# A minibinder against a Polyporaceae APH domain-containing protein

A tryptophan stands out in the binding site of this target, an APH domain-containing protein from Polyporaceae. It sits on a strand among other nonpolar side chains, close to an arginine-rich helix.

Target sequence: MPSSPSNTKAKPPAKLRIQPLPRFPDIVLALNVIDTDPPRFHWYLFVPNADATADAHLDVQPGLKMHATTDYSPSETDRRWCFDATPTTLATDEGGLAAAATVGRLKPDSGSDDGRGARSQDALREMLARIPVDVVPEADKGREPKFTCRVWVREALRRMHEAGLRGLPGRGRAGGGDVALWGRGGEGDRG

Starting minibinder, 63 residues: MERFPEEKNSPNADKEAEKLVEELKKEGFKVELLEHYARIGGKDYVFYLVLTDDDKWLFYKKI

A model of the two together, with the target as the first chain:
Amino acid sequence: MPSSPSNTKAKPPAKLRIQPLPRFPDIVLALNVIDTDPPRFHWYLFVPNADATADAHLDVQPGLKMHATTDYSPSETDRRWCFDATPTTLATDEGGLAAAATVGRLKPDSGSDDGRGARSQDALREMLARIPVDVVPEADKGREPKFTCRVWVREALRRMHEAGLRGLPGRGRAGGGDVALWGRGGEGDRG
Amino acid sequence: MERFPEEKNSPNADKEAEKLVEELKKEGFKVELLEHYARIGGKDYVFYLVLTDDDKWLFYKKI
């Protein structure tokens, strides 16, 4: 239980706490631990549902997990990548989470005030579903010998950037969105 | 930044992440550096996630 502050000197937290939980229209990058010695990670994106009426009594945020995965492969000897978009939750004390950060925001339909948040989520899903799986993007061939979930995420970030969904302060035209503070060592900073 | 692997377990993860941040800033990128802690397999780790608009790197070390 990570109730201890991370600044209790040499005593690191037991697990990552996600506070505050991400809300629509955040786009979250997350890493789950899939092996422990040595650590191995699965990279995925998570988008909170637009209709969440989450309050302080809910320690979970429902949303959509999007990733490239081999979990639906025909057999153990025939592992194949596919795009997967699966409803899931993200908990404040999510077990098996190594890291998480807000990496973008869905754009509201700014020329329309009809509550198109759900359409923006679907549009992102459709855009990401077009990323070829099992194919290393040309931009990555000097860095990655084979396709993996993190290669998929890098292409996703590129497409999100081209679509104006990323926003970091700095050099270019930043979207001005907040980057999640969950990875700031539990200093109690809440974004 | 092909000389920085996308994921690296290193006892100097903090210094390697900061070096990457400085090189990215020198090249004109917007850069975010995030620090995470987690317990994995009974061992404690710190993670340094480096983000630009279209890229990411993870450095981590056992504490």

That tryptophan is the target's W43, and the helix carries its R150, R154 and R158. All structures and effects here come from comparing computational predictions, not from measurement. Each variant makes substitutions in the binder and is judged against the current lead, which it replaces only if it ranks higher.

## The aromatic patch and the neighbouring arginines

Y45L, on the binder's third strand, is predicted to bind far more weakly than the starting design. The tyrosine rests against target P39, whereas leucine finds no lasting partner, and the binder shifts. Aromatic rings stack well on proline, so the flat face probably supplies something a branched aliphatic side chain cannot.

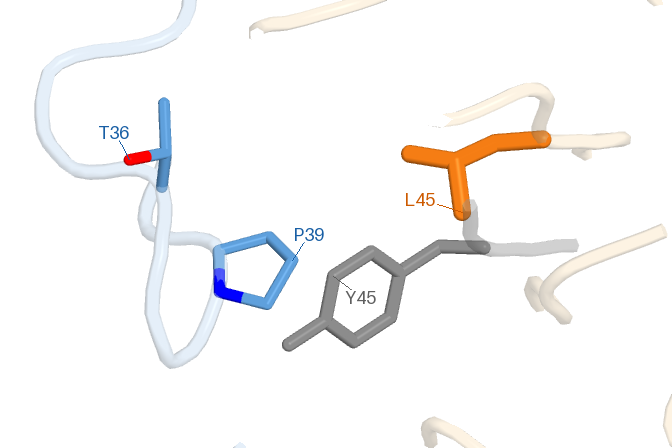
Y45L beside target T36 and P39, with the old side chain gray, the new one orange and target residues blue. Throughout, dashed lines are the polar contacts of just the one model drawn; the discussion ignores those that don't recur across predictions.

E6H/L49M ranks lower. In a binder loop, E6 forms salt bridges with target R150 and R154, while histidine only packs against and hydrogen-bonds to R154. On the third strand, methionine gives up the contact of L49 with target W43 and merely grazes nearby aliphatic residues. Either loss could be responsible.

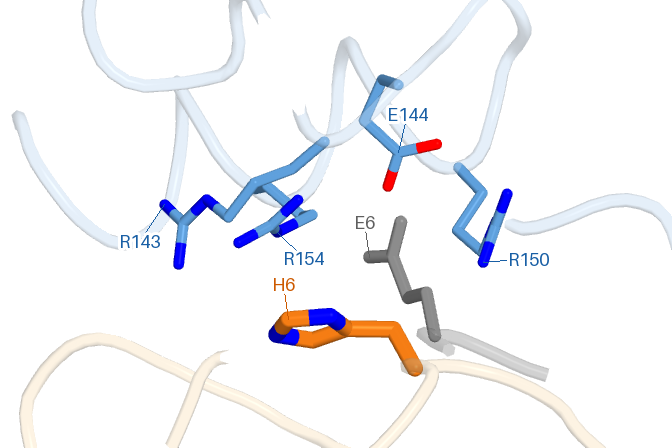
E6H with target R143, E144, R150 and R154.

With E6Y/F29I, both in loops, predicted affinity decreases sharply. Tyrosine trades the glutamate's salt bridges for packing on target R143, E144 and R154 and a hydrogen bond to R143. The binder moves, losing the hydrogen bond from its E7 to target W43 and the salt bridge from its D55 to R143. Position 29 has no stable target contact either way, though it could affect the binder's own fold.

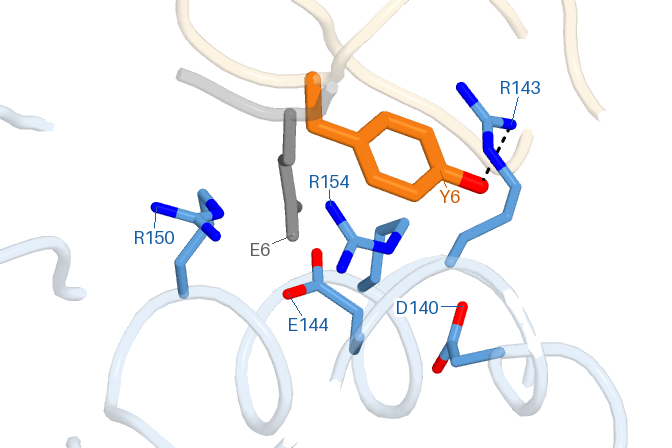
E6Y among target R143, E144, R150 and R154.

## The loop beyond the target's helix

K30I/E32F is expected to hurt badly. Binder K30, in a loop, lies along target P169, G170 and R171, and E32 on the second strand touches target V179. With both charges replaced by hydrophobic groups, the binder cannot be placed reliably, so there are no new contacts to explain the drop.

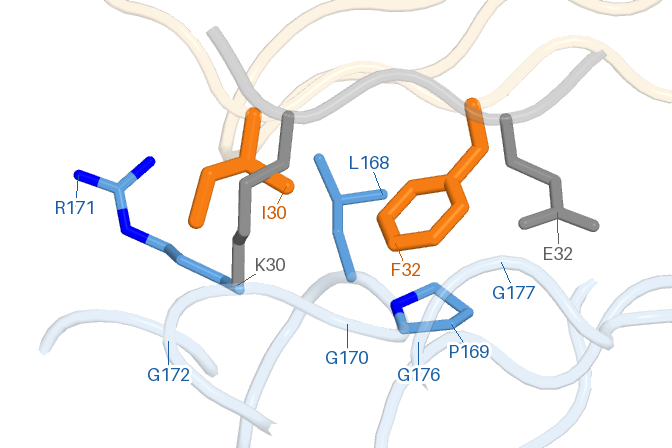
K30I/E32F near target L168, P169, G170 and R171.

D53L is predicted to bind far more tightly and becomes the current lead. This loop position keeps its contact with target H161 and its backbone hydrogen bond to R166, and leucine adds packing against target R166, G167 and L168. As the pose adjusts, binder D54 gains a hydrogen bond to H161. A fuller fit against this target loop is the likely benefit.

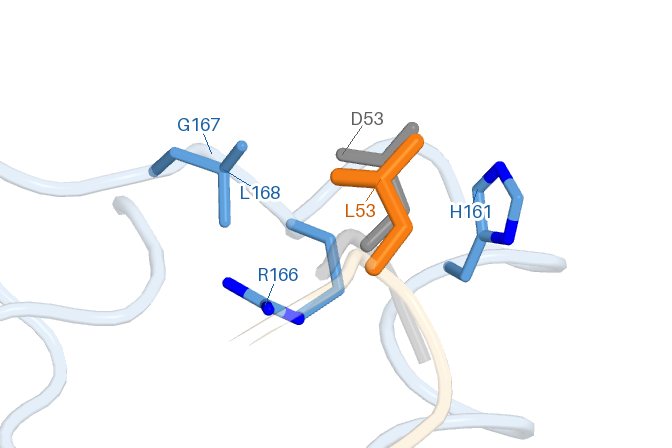
D53L with target H161, R166, G167 and L168.

## Along the binder's strands

D44Y ranks far lower than the current lead. The aspartate, on the third strand, has no persistent target contact in this lead, and the tyrosine variant yields no dependable pose. The contacts leave this result unexplained.

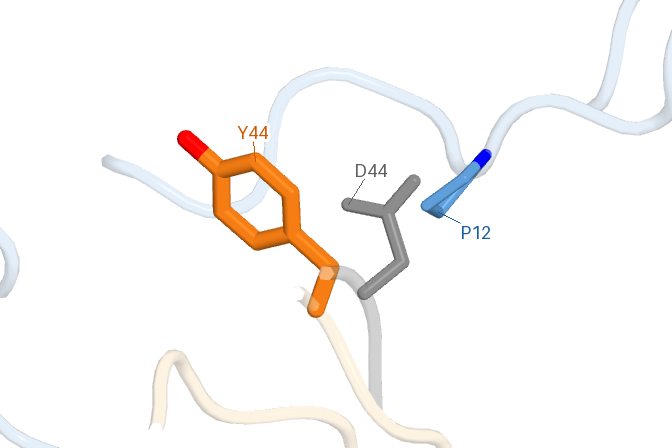
D44Y laid onto the earlier design's pose, near target P12.

Predicted affinity is also much lower for A38E. The alanine, on the second strand, just brushes target L97 and A98. The variant's placement is uncertain, but a plausible reading is that a longer, charged side chain fits poorly against this nonpolar surface.

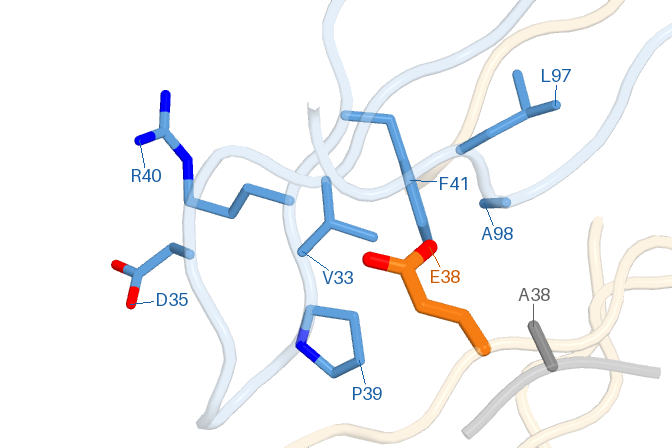
A38E laid onto the earlier design's pose, with target V33, D35, F41, L97 and A98.

E7K/K30G is expected to hurt severely. On the first strand, E7 hydrogen-bonds to target W43 and pairs with R150, while binder K30 only skims target L168. No trustworthy pose emerges. Lysine at position 7 would bring a positive charge toward the arginine, a reasonable suspect, although the glycine may also contribute.

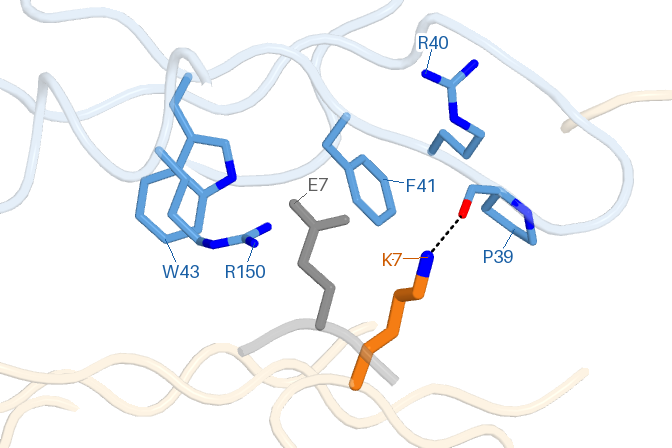
E7K with target F41, W43 and R150.

## The face of the target's helix and the binder's termini

For R3Y/K56V, predicted affinity increases, and both substitutions are carried forward. K56, on the fourth strand, lies against target W43 and the helix but holds its charge near target R154. Valine keeps the W43 contact, meets target L157 and removes that likely repulsion. In the N-terminal loop, Y3 lightly touches target R143, where arginine had no steady partner. The pose also shifts, so neither substitution can take sole credit.

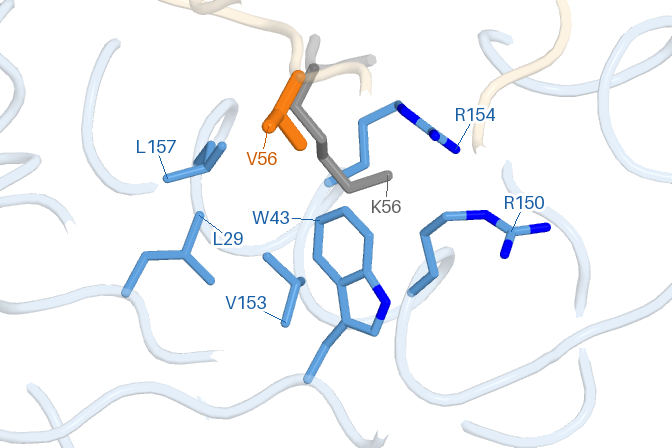
K56V with target W43, R150, V153, R154 and L157.

E6P/F47L ranks higher again and becomes the current lead. Proline stays against target E144 and R150, giving up the salt bridge that E6 now makes with R143 but removing a negative charge near E144. On the third strand, leucine retains the phenylalanine's contact with target F41 and loses A98. The binder resettles, with its E7 packing on R150. Relief of repulsion may contribute, but the two changes are not separated.

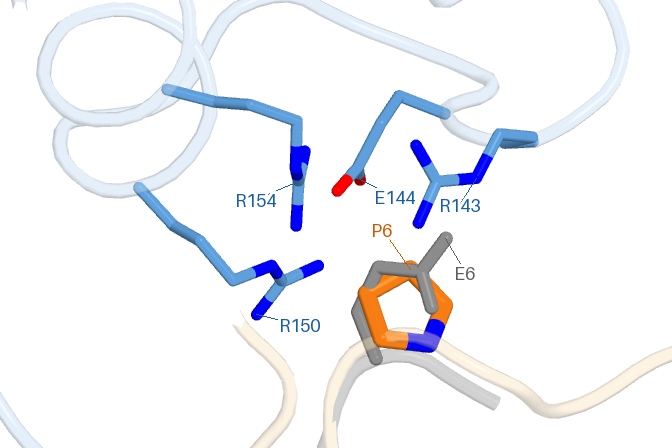
E6P beside target R143, E144, R150 and R154.

M1L/P6Y leaves predicted affinity about the same, so the lead stays. Neither residue at position 1 engages the target. Tyrosine keeps the proline's partners and adds target R143 and R154, while binder V56 loses a backbone hydrogen bond to R154. Set beside E6Y/F29I, this suggests that the earlier drop depends on the surrounding design or on F29I.

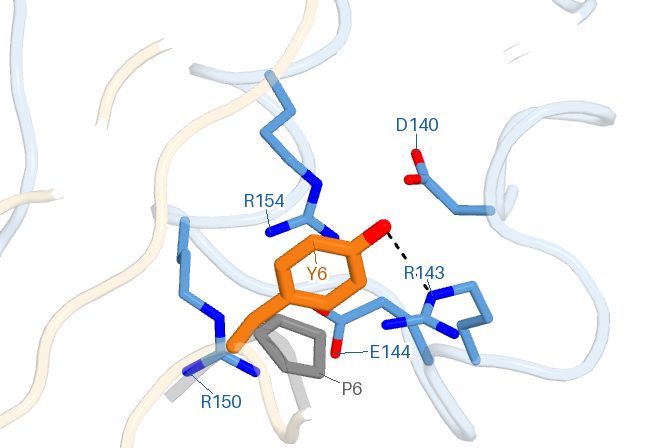
P6Y with target R143, E144, R150 and R154.

I63A ranks about level with the current lead and is not kept. This C-terminal residue makes no sustained target contact as isoleucine or alanine, which fits the lack of effect.

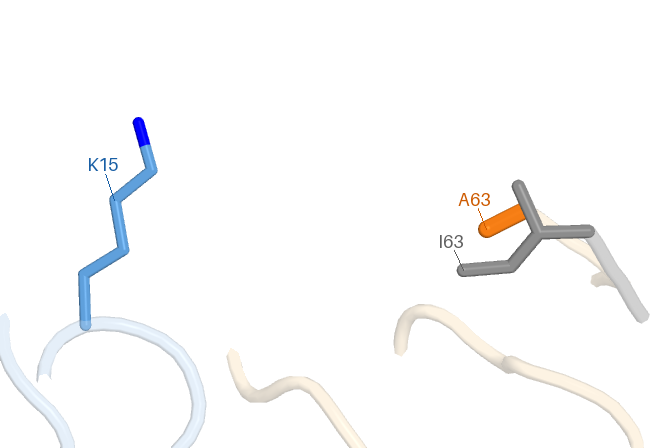
I63A and target K15.

## The target's sheet and adjoining loop

E32V/L51I is expected neither to help nor to hurt. Valine on the second strand covers target L168 and P169 just as glutamate does, suggesting that the charge matters little. On the third strand, isoleucine exchanges the leucine's glancing contacts for packing against P169.

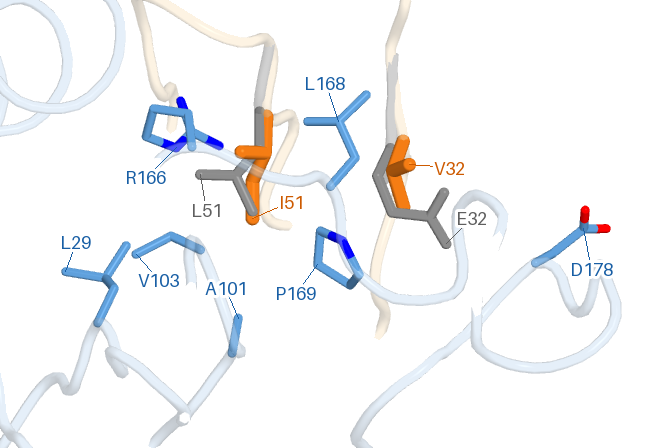
E32V/L51I with target V103, R166, L168 and P169.

Predicted affinity is essentially unchanged for K30E/H36N. Where lysine only skims target L168, E30 forms a salt bridge with target R171. On the second strand, H36 contacts target I18 and A99 and hydrogen-bonds to the A100 backbone. In a shifted pose, asparagine instead bonds to the target's A98 backbone and meets W182. The new arrangement appears about as good as the old.

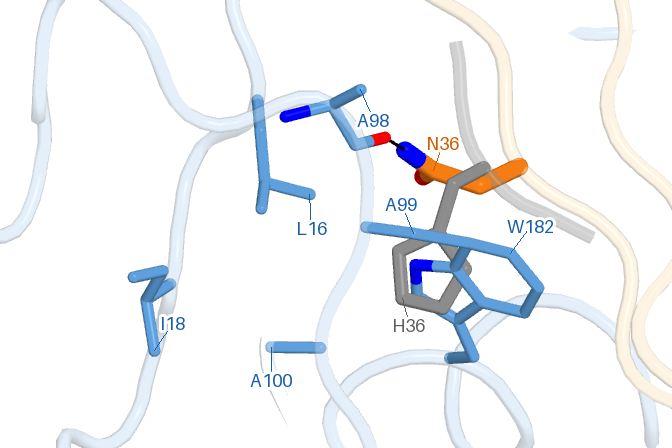
H36N with target I18, A98, A99, A100 and W182.

E32F/L58S is predicted to bind more weakly. Phenylalanine keeps target L168 and P169 and adds V179. On the fourth strand, L58 spans target L31, F41 and W43, but the small, polar serine reaches only W43, and the binder shifts. Lost hydrophobic cover is a likely cause, though E32F also appears in an earlier low-ranking pair and may share the blame.

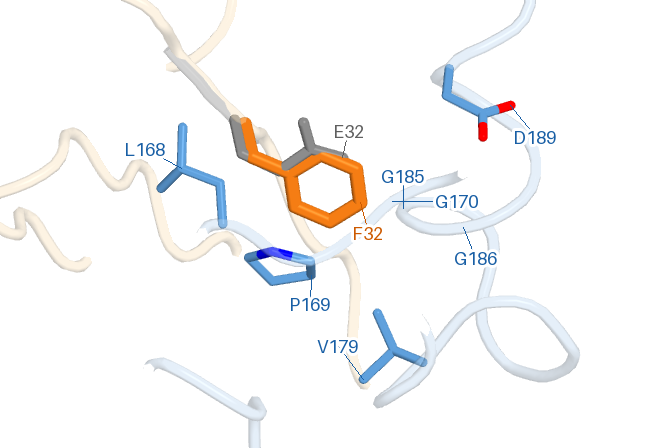
E32F near target L168, P169 and V179.

Y3G/L53D ranks about the same as the current lead, which stands. Glycine drops the faint contact with target R143. The restored aspartate keeps target H161, G167 and the backbone bond to R166, and in an altered pose it hydrogen-bonds to the L168 backbone. The original D53 reaches neither G167 nor L168, so this polar fit may compensate for the lost leucine. The large advantage of D53L thus seems to depend on context.

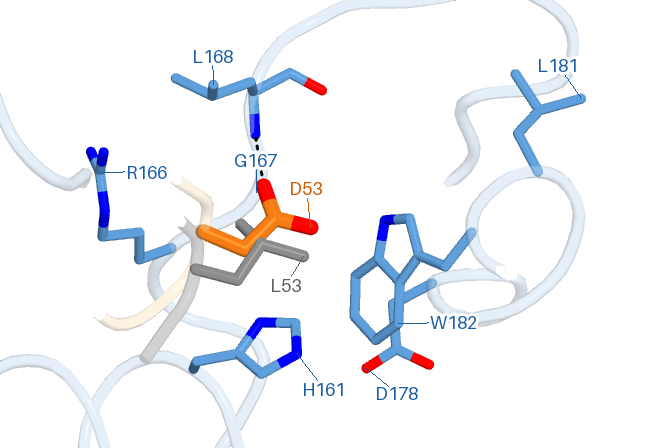
L53D with target H161, R166, G167 and L168.

## The interface as a whole

The best design carries R3Y/E6P/F47L/D53L/K56V. It ranks far higher than the start, and its interface is predicted with confidence.

Final sequence: MEYFPPEKNSPNADKEAEKLVEELKKEGFKVELLEHYARIGGKDYVLYLVLTLDDVWLFYKKI

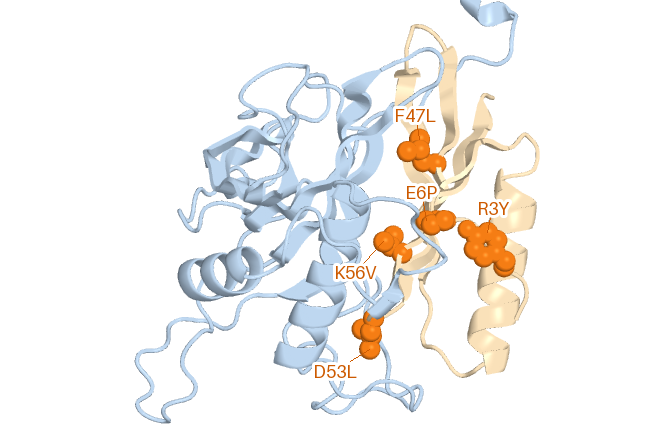
The whole final complex, with the target pale blue, the binder pale orange and side chains that differ from the start as orange spheres.

The predictions favor a nonpolar binder surface over the target's F41 and W43, supplied by I40, L47, V56 and L58. Beside it they favor an aromatic ring at binder position 45 against target P39, which binder Y60 also covers, and a small side chain at position 38.

Around this core, the favored design keeps acidic residues where they have partners: binder E7 with target W43 and R150, and binder D55 with target R143 and R154. Binder position 6 accepts proline or tyrosine in the later designs. Position 53 should fit closely against target H161 and the R166 to L168 loop, as leucine does, although aspartate can serve in a suitable pose.

The clearest things to avoid in the binder are leucine at 45, glutamate at 38 and tyrosine at 44. Paired substitutions also caution against a positive charge at 7, a small polar residue at 58 and phenylalanine at 32. Changes to the terminal residues, and an added salt bridge at the rim, bring no predicted gain in the variants that carry them.